Fitting a helical minibinder to a HIRAN domain

The target site posed a problem of mixed chemistry. On this HIRAN domain-containing protein from Bacillales, aromatic and aliphatic side chains lay among charged and polar ones, across strands and loops. A binder had to cover the greasy patches without stranding the polar groups beside them. All structures and binding outcomes described here came from computation, not measurement.

Target sequence: MYSNGDRISEDNHFNDHIQHQVPVRIYLEKNHRDIGYVERVTHSFIKVNSTYYNRGLYTFVSRPGY

Starting binder, 93 residues: MARELLAALKRLRADAEAGRATPDQVFAAIERLKGLLRAAGSPQAQQDLRFLEKHEEMFRKDLRDGSDEDKAESILGTIEFMIKATERLIAEQ

Predicted complex (target, then binder):
């Protein structure tokens, strides 16, 4: 279970968000860039809203109940 | 100019989804967008220019060090950022 605002960065955490349909909010240097459901987790990227976000550049925050 | 770039980026995205995009095409688009962002000079354009430079840096790293999957995903992610930045630029005009 994830709390609102938890930063997620691990494969199993992203996979949990896929499985449970919990949205994530996406930031680049504290700037809000997107919010949506995780579609795919790869080695270097997280796909959300048809967009691949580089895991080393963007920050992902759990938003349960959104 | 920005609308023409947006159309070209959407075509490049389609090519990338089909596995037909090259890194050189992505670099050419990056340079075109840098030019437009510099010319606009607005606070949003300055921020997008800085972020575009970070995307370019990560793209070069992915091309150097990444698997074939990493490279394909980096091409798509870089194009999608550029589409969004170009749309923001158009909305300012």
């Amino acid at each position: 279970m994830y709390s609102n605002g938890d930063r997620i960065s691990e494969d199993n955490h992203f996979n949990d968000h896929i499985q449970h349909q919990v949205p994530v909010r996406i930031y680049l240097e504290k700037n809000h860039r997107d919010i949506g459901y995780v579609e795919r987790v790869t080695h270097s990227f997280i796909k959300v809203n048809s967009t691949y976000y580089n895991r080393g550049l963007y920050t992902f925050v759990s938003r349960p109940g959104y | 100019m920005a609308r023409e770039l947006l159309a070209a980026l959407k075509r490049l995205r389609a090519d990338a989804e089909a596995g037909r995009a090259t890194p050189d095409q992505v670099f050419a688009a990056i340079e075109r967008l840098k030019g437009l962002l510099r010319a606009a000079g607005s606070p949003q354009a300055q921020q997008d220019l800085r972020f575009l430079e970070k995307h370019e840096e990560m793209f070069r790293k992915d091309l150097r060090d990444g698997s074939d999957e990493d490279k394909a995903e980096s091409i798509l992610g870089t194009i999608e950022f550029m589409i969004k930045a170009t749309e923001r630029l158009i909305a300012e005009q």

The binder met the target with helices 3 and 4. Helix 3 faced the target's Leu28, Glu29, Asn31, Arg33, Leu57 and Tyr58, while helix 4 faced its Arg40, Thr42, Ser44, Phe45, Thr51 and Tyr52. Each mutant carried one binder mutation and was compared with the working design, the best so far, which was initially the starting sequence.

Ser74Gly, in helix 4, ranked far lower. The serine had packed against the target's Phe45, and the mutant had no reliably predicted pose. Glycine may have both removed that contact and loosened the helix.

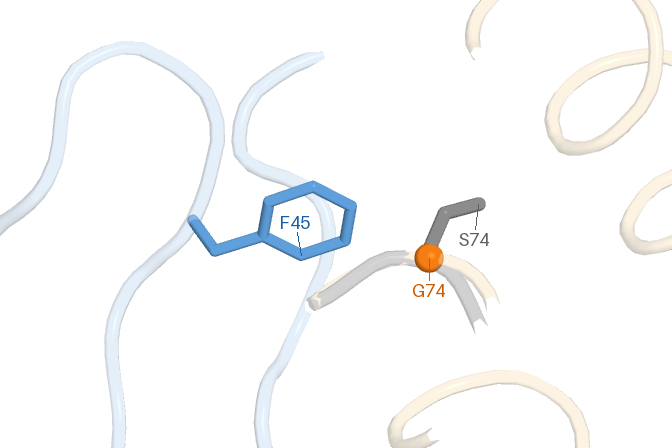
Ser74Gly, overlaid on the earlier design's pose beside target Phe45, with the old side chain gray, the new one orange and target residues blue. The close-ups each come from a single predicted structure, whose polar contacts are dashed; the discussion ignores those that don't recur across predictions.

Lys54Leu, in helix 3, was predicted to impair binding severely. The lysine had formed a salt bridge with the target's Glu29 and rested against its Leu57. The mutant could not be placed with confidence, but leucine, though hydrophobic, had no charge to offer the glutamate.

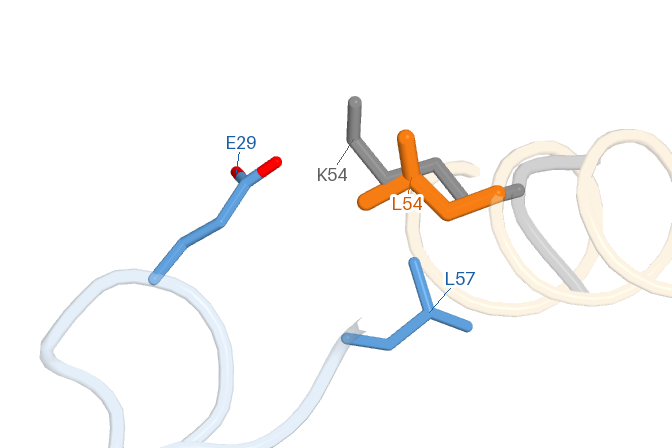
Lys54Leu with target Glu29 and Leu57.

Lys54Tyr scored far below the working design, again without a dependable pose. The loss with both an aliphatic and an aromatic replacement suggested that the position needed lysine's charge, its flexible reach, or both.

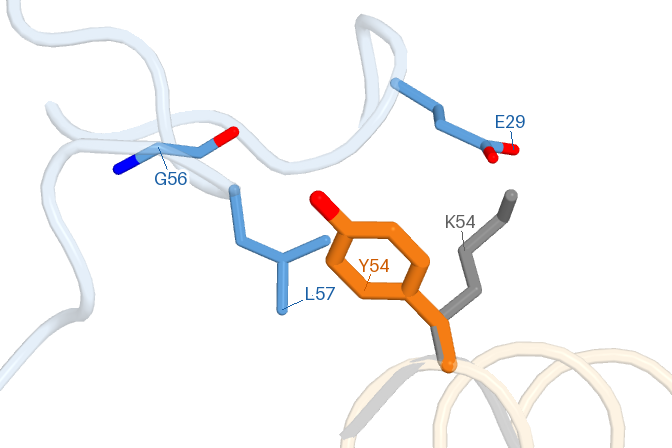
Lys54Tyr, overlaid on the earlier design's pose, with target Glu29, Gly56 and Leu57.

Phe51Asn, also in helix 3, was a much poorer predicted binder. The phenylalanine had lain against the target's Leu28, Glu29, Asn31 and Arg33. No trustworthy pose emerged, and a small polar amide probably could not replace so broad a surface.

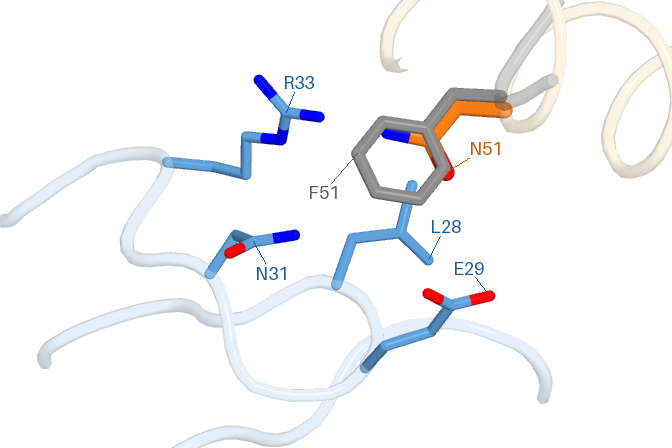
Phe51Asn with target Leu28, Glu29, Asn31 and Arg33.

Glu80Gln, in helix 4, ranked higher and became the working design. Both side chains packed on the target's Thr51, so the contacts did not explain the gain. A neutral amide may have cost less to shield from water than a carboxylate.

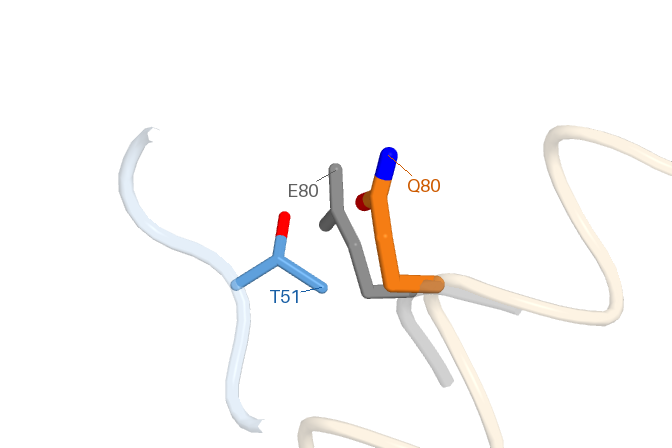
Glu80Gln with target Thr51.

Asp62Phe, in helix 3, was predicted to improve binding. In the working design, the aspartate had made a hydrogen bond to the target's Asn54. Phenylalanine instead packed on the target's Ser44 and Phe45, while the binder's Phe51 lost touch with target Asn31. Covering an exposed aromatic patch apparently outweighed those losses. The mutation was kept, so the working design now carried Phe62 and Gln80.

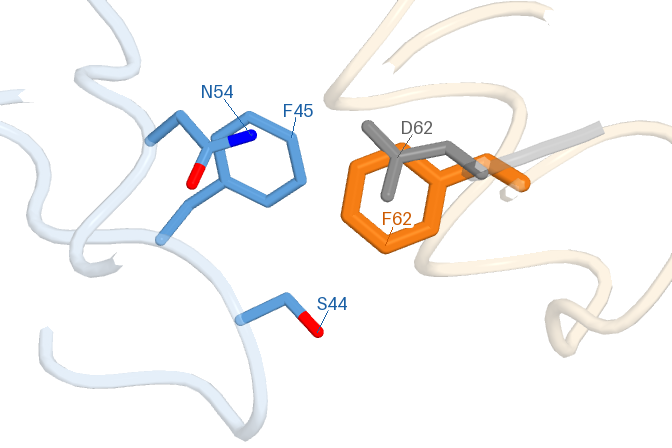
Asp62Phe with target Ser44, Phe45 and Asn54.

Leu76Lys, in helix 4, was predicted to be neutral and was not kept. Lysine packed on the target's Tyr52 as leucine had, plausibly because its methylene chain could stand in for a hydrophobic side chain.

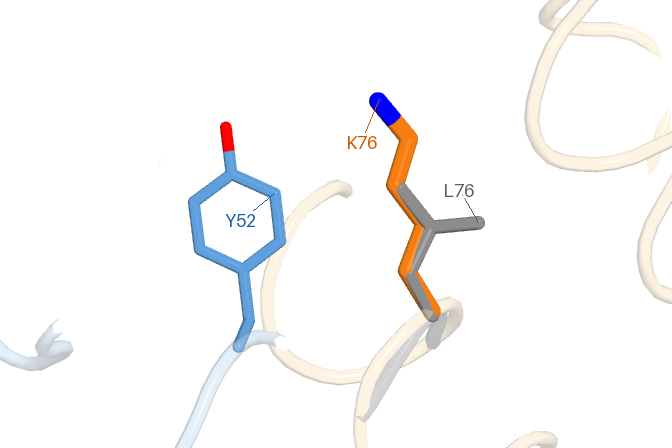
Leu76Lys with target Tyr52.

Phe27Leu, in helix 2, ranked about level with the working design, which stayed as it was. Neither residue made a consistent contact with the target, so the swap had little direct bearing on the interface.

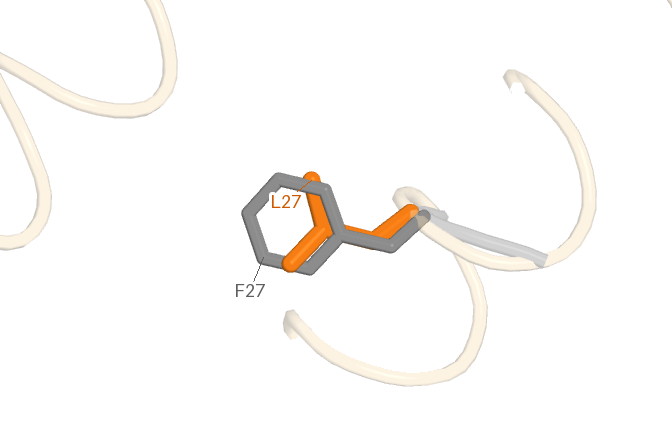
Phe27Leu, with no target residue near enough to be drawn.

Phe51Arg was predicted to be strongly deleterious. Arginine preserved the packing on the target's Leu28 and Glu29, added a salt bridge to Glu29, and formed hydrogen bonds to Asn31 and the Leu28 backbone. The binder's Phe81 also reached Leu28. However, the new positive charge sat near the target's Arg33, which lost its salt bridge with binder Asp48. Repulsion and the missing aromatic ring probably cost more than the added contacts repaid.

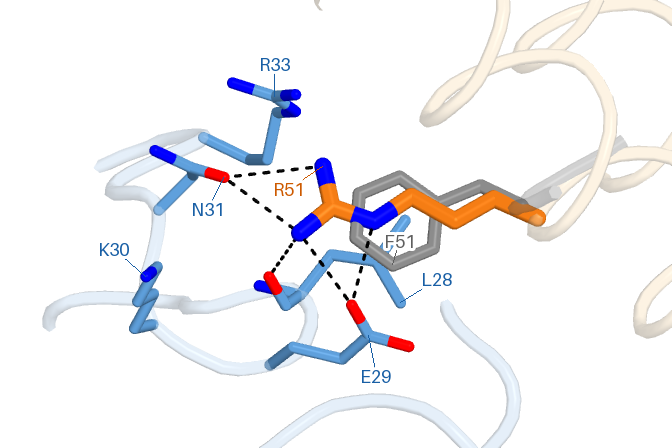
Phe51Arg with target Leu28, Glu29, Lys30, Asn31 and Arg33.

Phe51His scored about the same as the working design and was set aside. Histidine still packed on the target's Leu28 and Glu29 and added a hydrogen bond to Glu29, while binder Phe81 gained contact with Leu28. A flat ring seemed sufficient here, even a polar one.

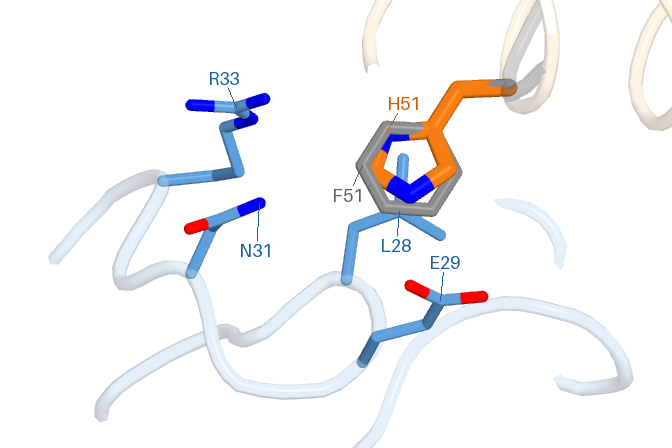
Phe51His with target Leu28, Glu29, Asn31 and Arg33.

Phe51Tyr left predicted binding essentially unchanged, so phenylalanine stayed. Tyrosine extended the packing from the target's Leu28 and Glu29 to Arg33, and formed hydrogen bonds to Glu29 and the Leu28 backbone. These brought no net gain, perhaps because they merely replaced bonds to water.

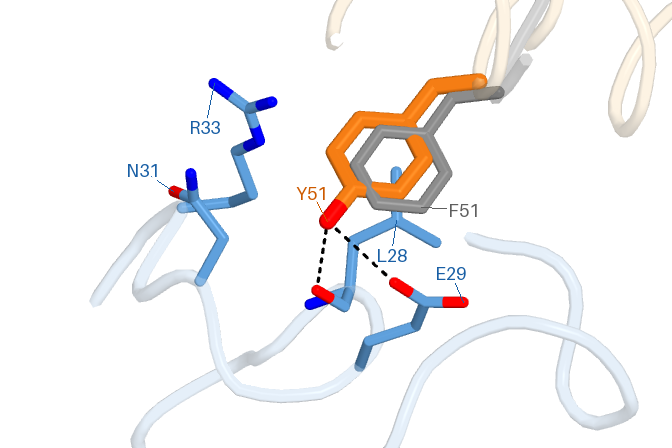
Phe51Tyr with target Leu28, Glu29, Asn31 and Arg33.

Leu76Ile ranked neither higher nor lower to any real degree and was not adopted. Isoleucine maintained the contact with the target's Tyr52, which appeared indifferent to where the aliphatic chain branched.

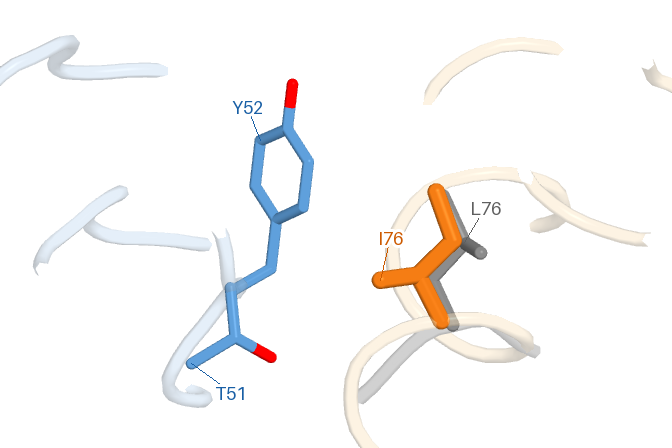
Leu76Ile with target Thr51 and Tyr52.

Met58Leu, in helix 3, was about as good a predicted binder as the working design, which was retained. Methionine had by then only grazed the target's Asn54, whereas leucine packed on its Leu57. The new hydrophobic contact was apparently too marginal to matter.

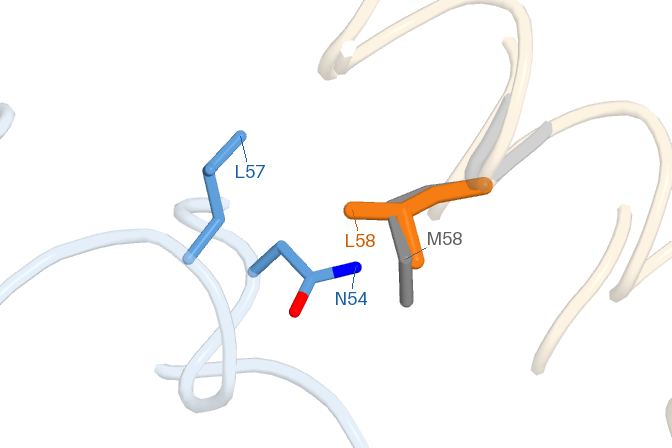
Met58Leu with target Asn54 and Leu57.

Glu73Gly, in helix 4, scored below the working design. The glutamate had formed a salt bridge with the target's Arg40 and a hydrogen bond with Thr42, while packing on Thr42, Phe45 and Tyr52. Glycine only brushed the aromatic residues. Binder Glu69 gained packing on Thr42, and binder Gln80 gained hydrogen bonds to the backbone of target Ser50 and Tyr52, but these evidently did not make up for a side chain that served both polar and nonpolar partners.

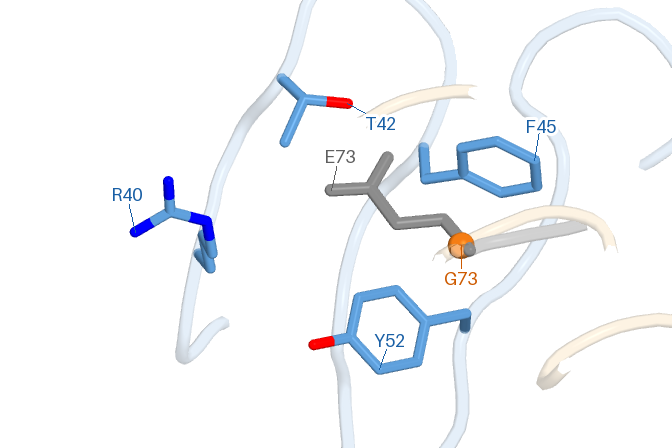
Glu73Gly with target Arg40, Thr42, Phe45 and Tyr52.

Phe51Val was predicted to impair binding greatly. Valine still touched the target's Leu28 but no longer reached Glu29. Since histidine and tyrosine had been tolerated while asparagine, arginine and valine had not, an aromatic ring seemed to matter more than hydrophobicity alone.

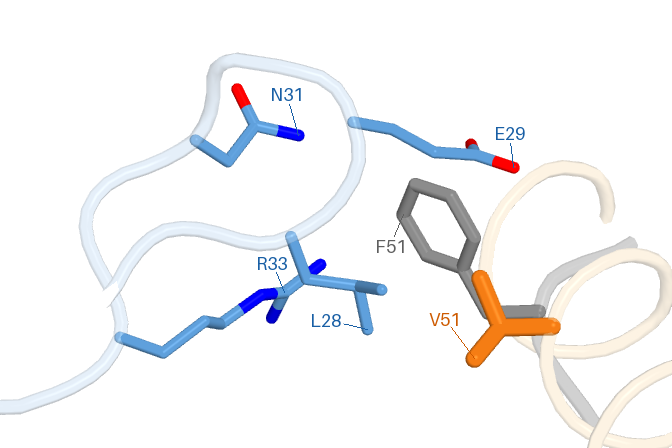
Phe51Val with target Leu28, Glu29, Asn31 and Arg33.

Ser74Thr was a poorer predicted binder. Threonine packed on the target's Phe45 just as serine had, so the contacts gave no clear reason. Its extra methyl group may have crowded a close fit, or, like glycine, it may have suited the helix less well.

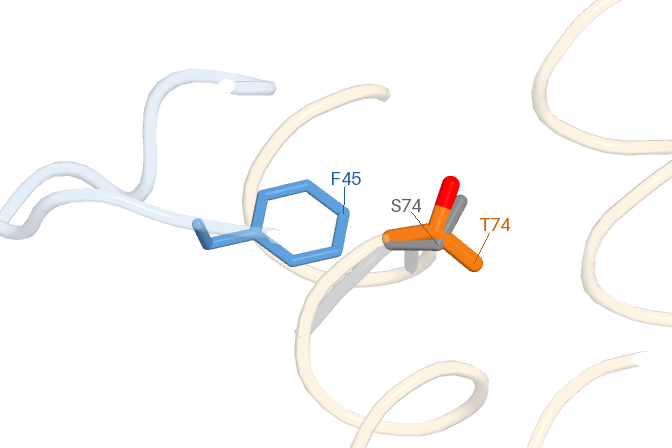
Ser74Thr with target Phe45.

Leu76Phe ranked lower. Contact with the target's Tyr52 persisted, leaving the cause uncertain. Given that leucine, isoleucine and lysine were all accepted, the rigid ring may have been too bulky for the space.

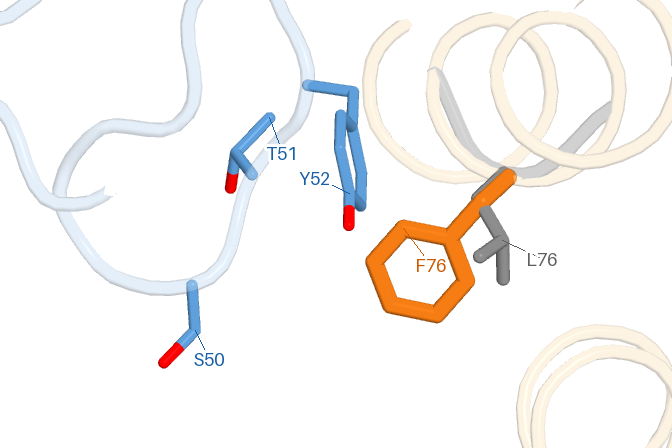
Leu76Phe with target Ser50, Thr51 and Tyr52.

The best design overall combined Glu80Gln and Asp62Phe. It ranked far higher than the starting binder, and its interface was predicted with confidence.

Final binder: MARELLAALKRLRADAEAGRATPDQVFAAIERLKGLLRAAGSPQAQQDLRFLEKHEEMFRKFLRDGSDEDKAESILGTIQFMIKATERLIAEQ

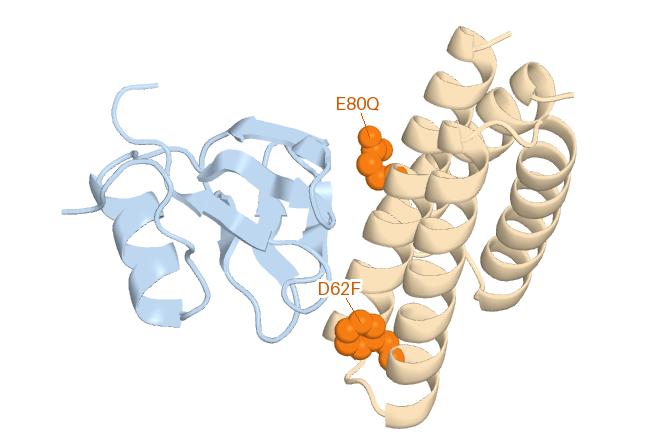
The final complex, with the target pale blue, the binder pale orange and the side chains that differ from the start as orange spheres.

On helix 3, the predictions favored an aromatic ring at binder position 51 against the target's Leu28 and Glu29, and phenylalanine over aspartate at position 62 against its Ser44 and Phe45. They also favored lysine at position 54, although the final model showed it packing on target Leu57 without the earlier salt bridge. On helix 4, they favored glutamate at position 73 facing target Arg40 and Thr42, serine at position 74 against Phe45, a nonaromatic chain at position 76 against Tyr52, and glutamine over glutamate at position 80 beside Thr51.

The final interface also included salt bridges from binder Asp48, Arg50 and Glu69 to target Arg33, Glu29 and Arg40, respectively, and hydrogen bonds from binder His55 and Asp70 to target Tyr58 and Ser44. These binder positions were never varied, so their importance remained untested.

The predictions argued against small or positively charged replacements for the ring at binder position 51, leucine or tyrosine at 54, glycine at 73 or 74, threonine at 74, and phenylalanine at 76. They favored side chains whose shape and charge suited their surroundings, and gave no reward for extra hydrogen bonds alone.